Interviewer: What is the target, and where does the binder sit?

Designer: It is a DUF1450 domain-containing protein from Eubacteriales. The binder, an antibody Fv, covers a site made mostly of cysteine-rich loops, with charged residues along its edges.

Interviewer: The target sequence is: MSKSIRVCPFCSNVDIDKLKRIIGEENVNTGCVSACRKDKTQFFGRINGSYVMTKTEEEFFDECK

The starting antibody is: VH: EVKLQESGGGLVQPGGSMKLSCVASGFTSDDARMSWVRQSPEKGLEWVAEIGSSESGGATHYAESVKGKFIISRDDSKSRLYLQMNSLRAEDTGIYYCVLVNLEDPIKIYWGQGTSVTVSS VL: DIQLTQSPAFMAASPGEKVTITCSVSSSINKNYLHWYQQKSETSPKPWIYGASKLASGVPVRFSGSGSGTSYSLTISSMEAEDAATYYCQQIFIGTSTFGGGTKLEIK

How should I read the results?

Designer: Every structure and binding outcome here is computed rather than measured. H: and L: mark the antibody's heavy and light chains, each numbered sequentially, and residues without a prefix are the target's. Each mutant is built on the incumbent, the best design so far, and compared with it.

Interviewer: Take L:tyrosine 33 to tryptophan. In CDR-L1, the tyrosine rests against Pro9, Phe10 and Asn13 and hydrogen-bonds to the Asn13 backbone. Is predicted affinity enhanced?

Designer: No, diminished, so the starting design stays. Tryptophan still touches Asn13, but bonds to the Pro9 backbone instead and loses Phe10. The larger ring probably fits this loop less well.

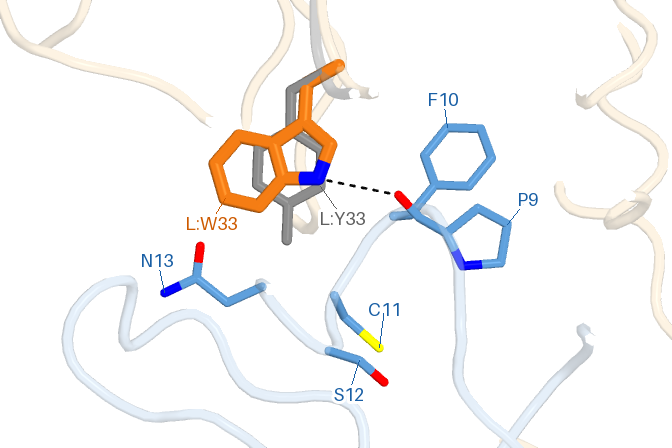
L:tyrosine 33 to tryptophan beside Pro9, Phe10 and Asn13, with the old side chain gray, the new one orange and target residues blue. Only one of the repeated predictions is pictured each time, with dashes for its possible hydrogen bonds; the text counts only contacts that most of the models share.

Interviewer: H:leucine 103 to tyrosine is in CDR-H3. The leucine contacts Cys8, Pro9, Phe10, Gly31 and Cys32, and its backbone bonds to Thr30. Does the change strengthen the modelled hold?

Designer: Yes, predicted binding strengthens, and this becomes the incumbent. Tyrosine keeps the same partners, while H:Ile107 and L:Phe93 join in against Phe10. A flat aromatic ring may cover this largely nonpolar patch better.

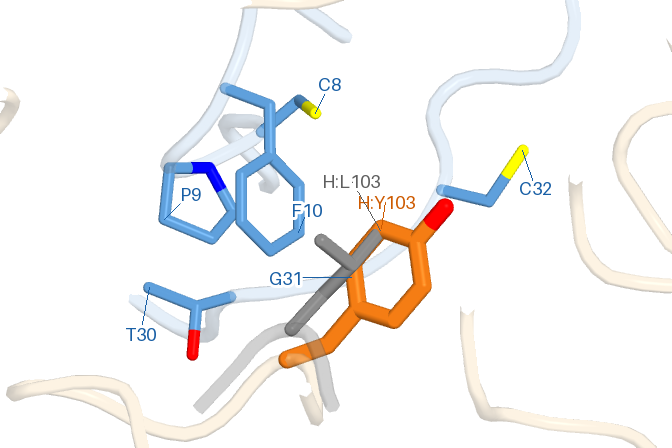
H:leucine 103 to tyrosine among Cys8, Pro9, Phe10, Thr30, Gly31 and Cys32.

Interviewer: Now combine H:arginine 33 to tryptophan, H:glutamate 55 to glycine and H:tyrosine 103 to leucine. The arginine touches Phe10, the glutamate pairs with Arg6 and touches Cys32, and the tyrosine covers that patch. Which way does predicted binding move?

Designer: Downward, so none is kept. Tryptophan and leucine retain the packing partners, but the Arg6 salt bridge goes, and H:Val101 and H:Ile107 leave Phe10. No single change can be blamed.

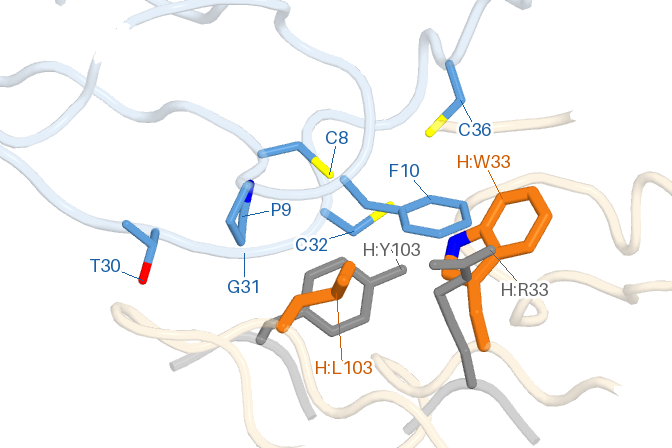
H:tyrosine 103 to leucine and H:arginine 33 to tryptophan near Pro9, Phe10, Cys32 and Cys36.

Interviewer: In CDR-L1, take L:asparagine 30 to aspartate. The asparagine hydrogen-bonds to the backbones of Asn13 and Val14. Characterise the computed outcome.

Designer: Severely impaired binding is predicted, and the mutant is dropped. Its placement is too uncertain to read contacts from. Aspartate lacks the amide's hydrogen-bond donor and brings negative charge near Asp15, either of which could hurt.

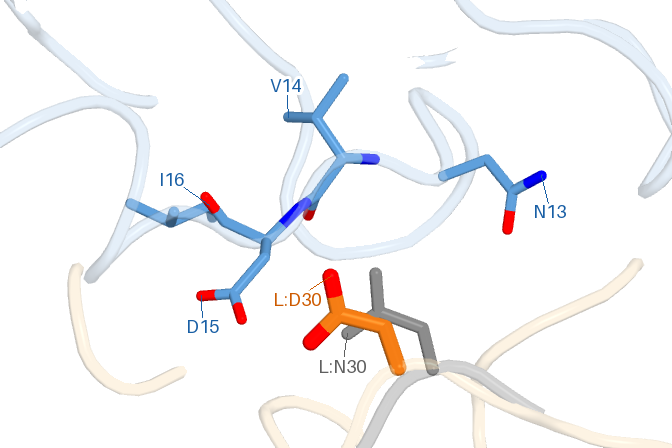
L:asparagine 30 to aspartate, overlaid on the earlier design's pose, beside Asn13, Val14 and Asp15.

Interviewer: What is the expected effect of L:isoleucine 92 to glycine? This CDR-L3 isoleucine leans on Phe10.

Designer: It is expected to diminish binding greatly, so isoleucine stays. Glycine hardly reaches Phe10, and neighbouring contacts with Lys38 and Lys40 disappear. It probably leaves a gap beside the ring and loosens the loop.

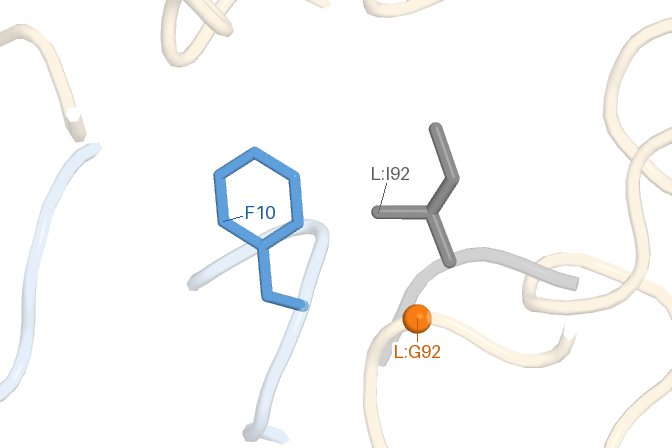
L:isoleucine 92 to glycine beside Phe10.

Interviewer: Consider H:serine 53 to proline, H:serine 54 to lysine and H:valine 101 to leucine. The CDR-H2 serines make no lasting target contact, and the CDR-H3 valine touches Phe10. Does this mutant show enhanced affinity in the model?

Designer: Yes, predicted affinity is enhanced, and all three carry forward. Leucine keeps Phe10, while proline and lysine stay off the target. Elsewhere, H:Asp105 gains packing on Thr30, L:Asn32 on Ile16 and L:Tyr33 on Asn13. Better filling or a reshaped loop could explain it, but the credit is shared.

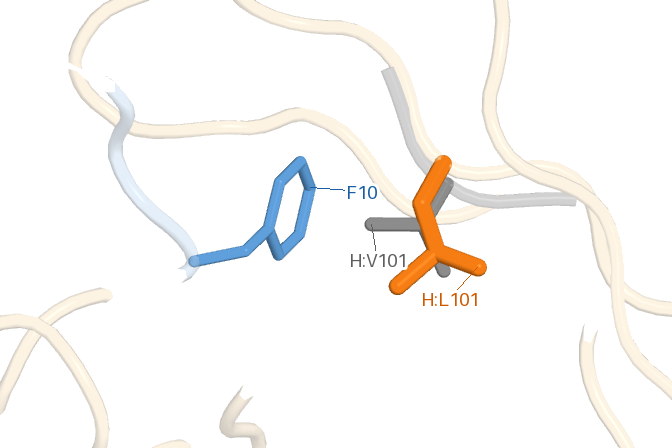
H:valine 101 to leucine beside Phe10.

Interviewer: Next come H:arginine 33 to isoleucine, L:asparagine 30 to arginine and L:phenylalanine 93 to tyrosine. The first touches Phe10, the second the Asn13 and Val14 backbones, and the third Phe10, Cys11, Lys38 and Lys40. Do they strengthen the predicted hold?

Designer: No, it stays roughly where it was, as does the incumbent. Isoleucine keeps Phe10, the new arginine pairs with Glu57, and tyrosine bonds to the Asp39 backbone. L:Asn32 loses Val14 and Ile16, though, so gains and losses may cancel.

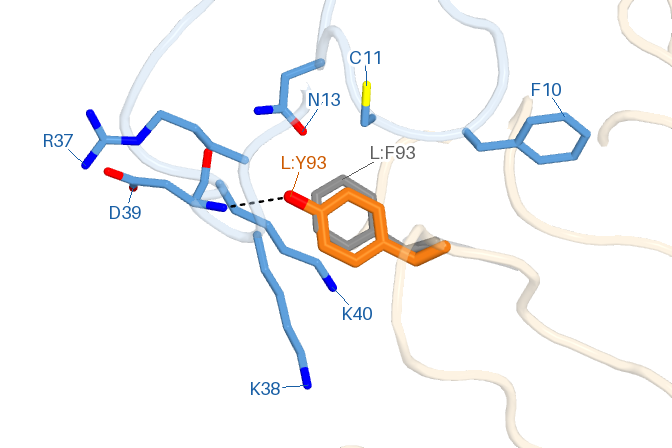
L:phenylalanine 93 to tyrosine near Phe10, Cys11, Lys38, Asp39 and Lys40.

Interviewer: Take H:tyrosine 103 to leucine alone, with the tyrosine spanning Cys8 to Phe10, Gly31 and Cys32. Which direction does modelled binding go?

Designer: Steeply downward, so tyrosine remains. Leucine loses Cys8 and Phe10, and H:Ile107 also slips off Phe10. The ring may help organise its neighbours' packing.

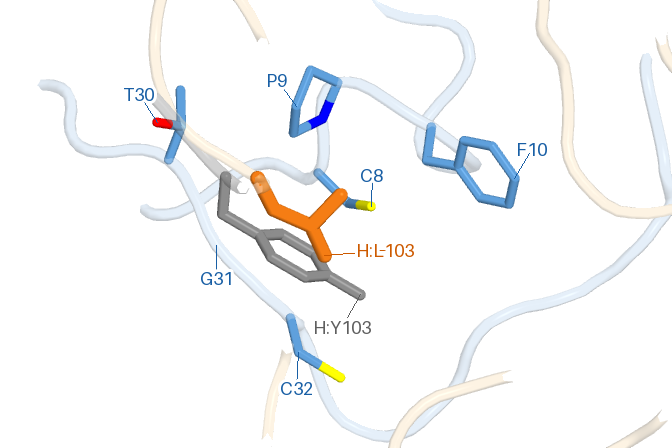
H:tyrosine 103 to leucine near Cys8, Pro9, Phe10 and Cys32.

Interviewer: Characterise the predicted outcome of H:isoleucine 107 to glycine. This CDR-H3 residue lies against Pro9 and Phe10.

Designer: Greatly impaired binding, and the change is discarded. Glycine holds neither partner, and H:Asp105 loses Thr30 and its salt bridge with Lys20. The isoleucine probably supports the loop's position as well as supplying hydrophobic contact.

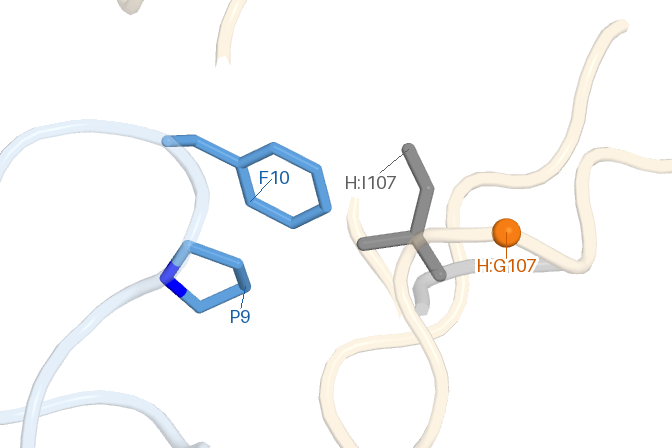
H:isoleucine 107 to glycine beside Pro9 and Phe10.

Interviewer: What should I expect from L:asparagine 30 to threonine, given the asparagine's bonds to the Asn13 and Val14 backbones?

Designer: It is expected to enhance binding, and becomes the incumbent. Threonine gives up both bonds and simply rests on Asn13. Meanwhile L:Tyr33 gains hydrogen bonds to Asn13 and the Cys11 backbone, and L:Lys31 settles against Asp17. A compact neutral residue may let its neighbours fit better. It also suggests that aspartate's trouble is more its charge than any lost bonds.

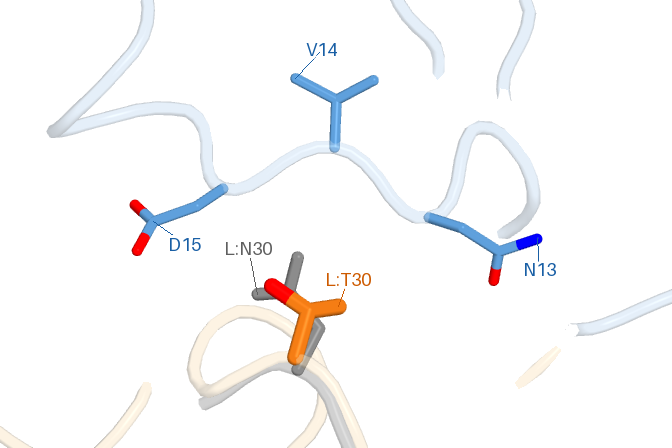
L:asparagine 30 to threonine beside Asn13, Val14 and Asp15.

Interviewer: With H:tyrosine 103 to asparagine, a small amide replaces the ring covering the patch from Cys8 to Cys32. Is computed affinity enhanced?

Designer: No, diminished, and the incumbent stands. Asparagine keeps Pro9, Gly31 and the backbone bond to Thr30, but loses Cys8, Phe10 and Cys32. It likely covers too little of this surface.

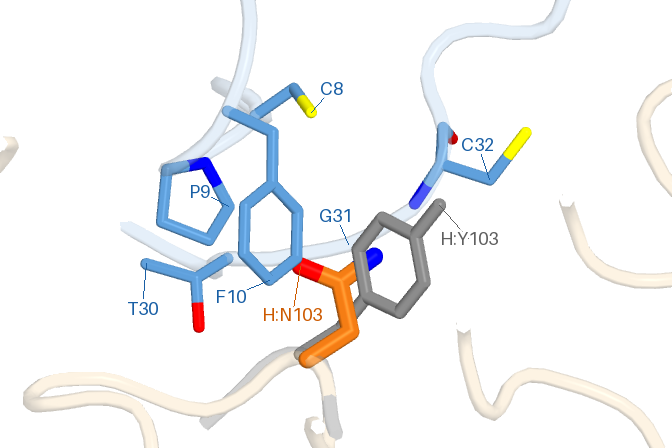
H:tyrosine 103 to asparagine near Cys8, Pro9, Phe10, Thr30 and Gly31.

Interviewer: Combine H:aspartate 105 to histidine, H:isoleucine 107 to histidine and L:lysine 31 to tyrosine. The aspartate touches Thr30 and pairs with Lys20, though close to Asp17. The isoleucine contacts Pro9 and Phe10, and the lysine pairs with Asp17. Does the modelled hold strengthen?

Designer: No, predicted binding gets much weaker, and all three are dropped. Neither histidine holds the target. Tyrosine bonds to Asp15 and touches Asp17, which apparently cannot offset two lost salt bridges and the missing hydrophobic contacts. Their separate costs are unknown.

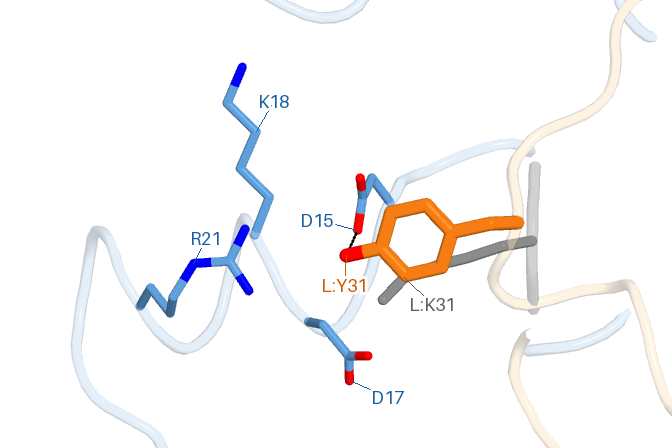
L:lysine 31 to tyrosine near Asp15 and Asp17.

Interviewer: Now H:tyrosine 103 to leucine, H:aspartate 105 to asparagine and L:isoleucine 94 to lysine. The first two have the contacts just described. The CDR-L3 isoleucine touches Cys11, Cys36 and Lys38, and bonds backbone to backbone with Phe10. Where does predicted binding move?

Designer: Far downward, so nothing is adopted. The antibody shifts on the target. Leucine loses Cys8 and Cys32, asparagine only grazes Thr30, and lysine moves to Lys40. Positive charge may suit that lysine-rich edge poorly, but the leucine alone is already costly.

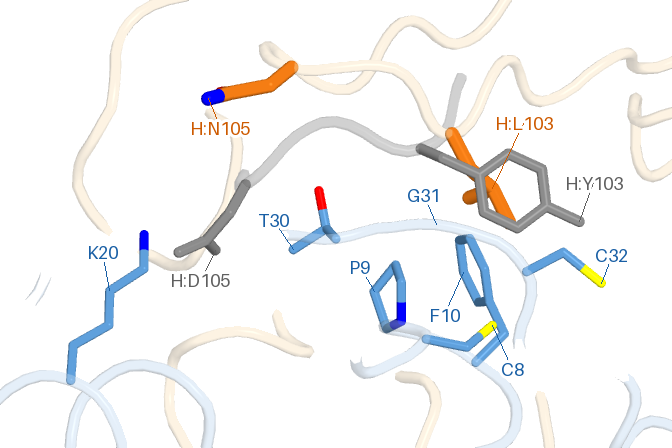
H:tyrosine 103 to leucine and H:aspartate 105 to asparagine near Pro9, Phe10, Lys20 and Thr30.

Interviewer: Characterise the modelled outcome of L:lysine 31 to arginine, where the lysine forms a salt bridge with Asp17.

Designer: Essentially unchanged binding is predicted, so lysine stays. Arginine leaves Asp17 and lies against Asp15. Keeping positive charge near these acids may matter more than the exact pairing.

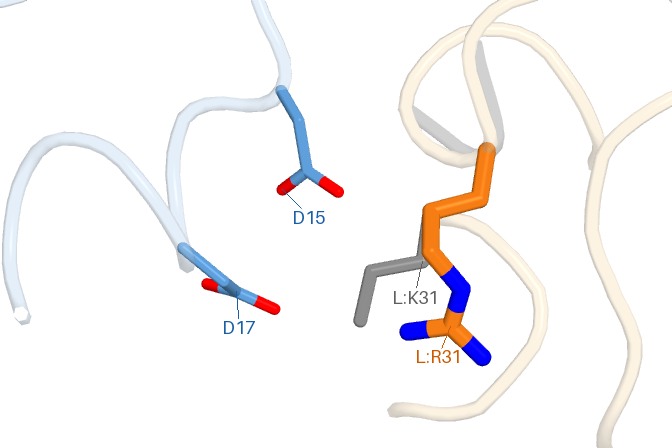
L:lysine 31 to arginine beside Asp15 and Asp17.

Interviewer: What is the expected effect of H:tyrosine 103 to glycine, removing the side chain that touches Cys8, Pro9, Phe10, Gly31 and Cys32?

Designer: It is expected to diminish binding, and is not kept. Only the backbone bond to Thr30 survives, so the lost packing is the likely cost.

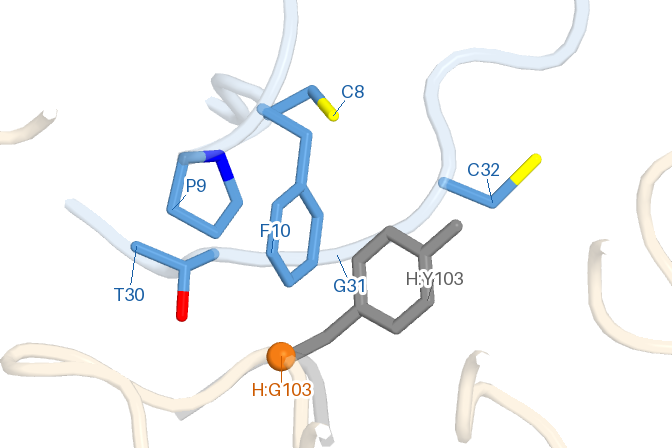
H:tyrosine 103 to glycine near Pro9, Phe10, Thr30 and Cys32.

Interviewer: In CDR-L2, take L:lysine 54 to arginine. This lysine also pairs with Asp17. Is predicted affinity enhanced?

Designer: No, comparable, and the incumbent stays. Arginine preserves the salt bridge, so either positive side chain seems to serve.

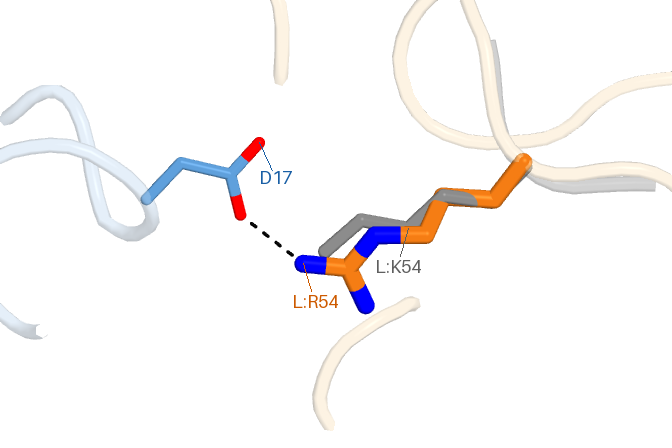
L:lysine 54 to arginine beside Asp17.

Interviewer: With L:Thr30 now present, take H:tyrosine 103 to leucine, the tyrosine still covering its usual patch. Does that strengthen the computed hold?

Designer: No, predicted binding gets much weaker, so tyrosine stays. Leucine adds a backbone bond with Gly31 but loses Cys8 and Pro9. Its drop is larger than that of asparagine or glycine, which the contacts do not explain, so size alone is not the rule.

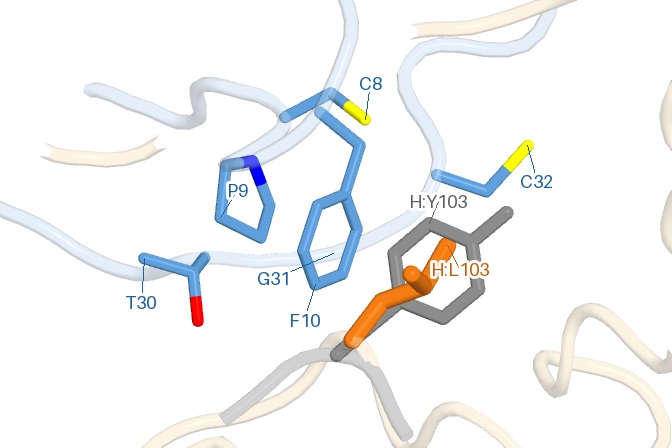
H:tyrosine 103 to leucine near Cys8, Pro9, Phe10, Gly31 and Cys32.

Interviewer: For H:arginine 33 to proline, the CDR-H1 arginine rests on Phe10. Which direction does predicted binding take?

Designer: Sharply downward, and arginine is retained. Proline still touches Phe10, and H:Asp105 loses Thr30, but that hardly explains so large a fall. Isoleucine here appears in a mutant that holds level, so proline's backbone constraint may be the problem.

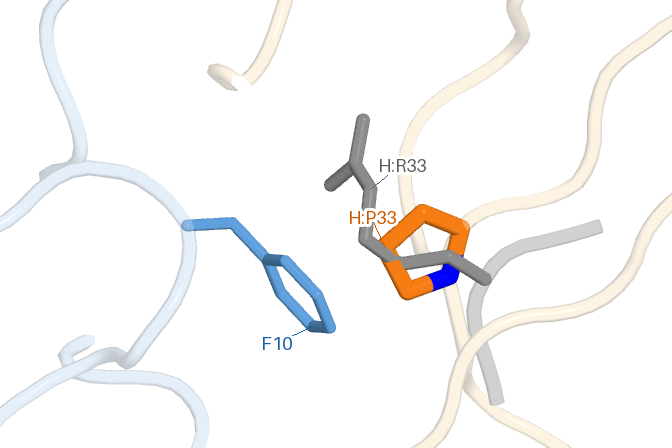
H:arginine 33 to proline beside Phe10.

Interviewer: Which design is best overall?

Designer: The one carrying H:Pro53, H:Lys54, H:Leu101, H:Tyr103 and L:Thr30. It is predicted to bind far better than the start, with a confidently modelled interface.

Its sequence is: VH: EVKLQESGGGLVQPGGSMKLSCVASGFTSDDARMSWVRQSPEKGLEWVAEIGPKESGGATHYAESVKGKFIISRDDSKSRLYLQMNSLRAEDTGIYYCVLLNYEDPIKIYWGQGTSVTVSS VL: DIQLTQSPAFMAASPGEKVTITCSVSSSITKNYLHWYQQKSETSPKPWIYGASKLASGVPVRFSGSGSGTSYSLTISSMEAEDAATYYCQQIFIGTSTFGGGTKLEIK

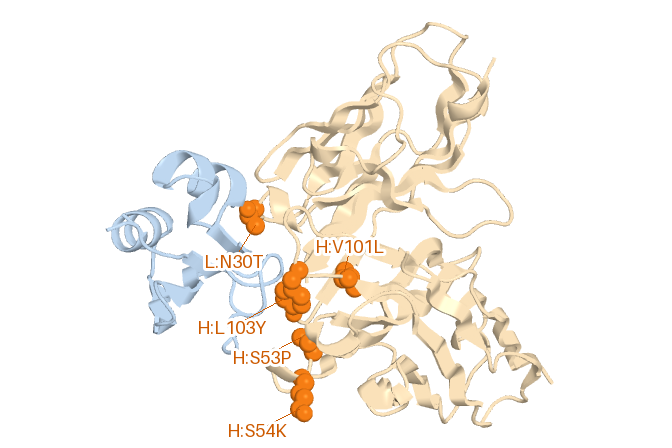
The final complex, with the target pale blue, the binder pale orange and side chains that differ from the start as orange spheres.

Interviewer: What does this target want from a binder?

Designer: The predictions favor close packing around Pro9 and Phe10. Tyrosine is the best residue tried at H:103, where it also reaches Cys8, Gly31 and Cys32. H:Ile107 and L:Ile92 need hydrophobic bulk, joined against Phe10 by H:Leu101 and H:Arg33. Tyrosine at L:33 combines packing with hydrogen bonds, and L:Ile94 covers Cys11 and Cys36.

At the edges, they favor compact, neutral threonine at L:30 and accept lysine or arginine at L:31 and L:54, facing Asp15 and Asp17. H:Asp105 pairs with Lys20, though its contribution is never isolated.

They disfavor negative charge at L:30, tryptophan at L:33, proline at H:33, glycine in place of the isoleucines beside Phe10, and leucine, asparagine or glycine at H:103.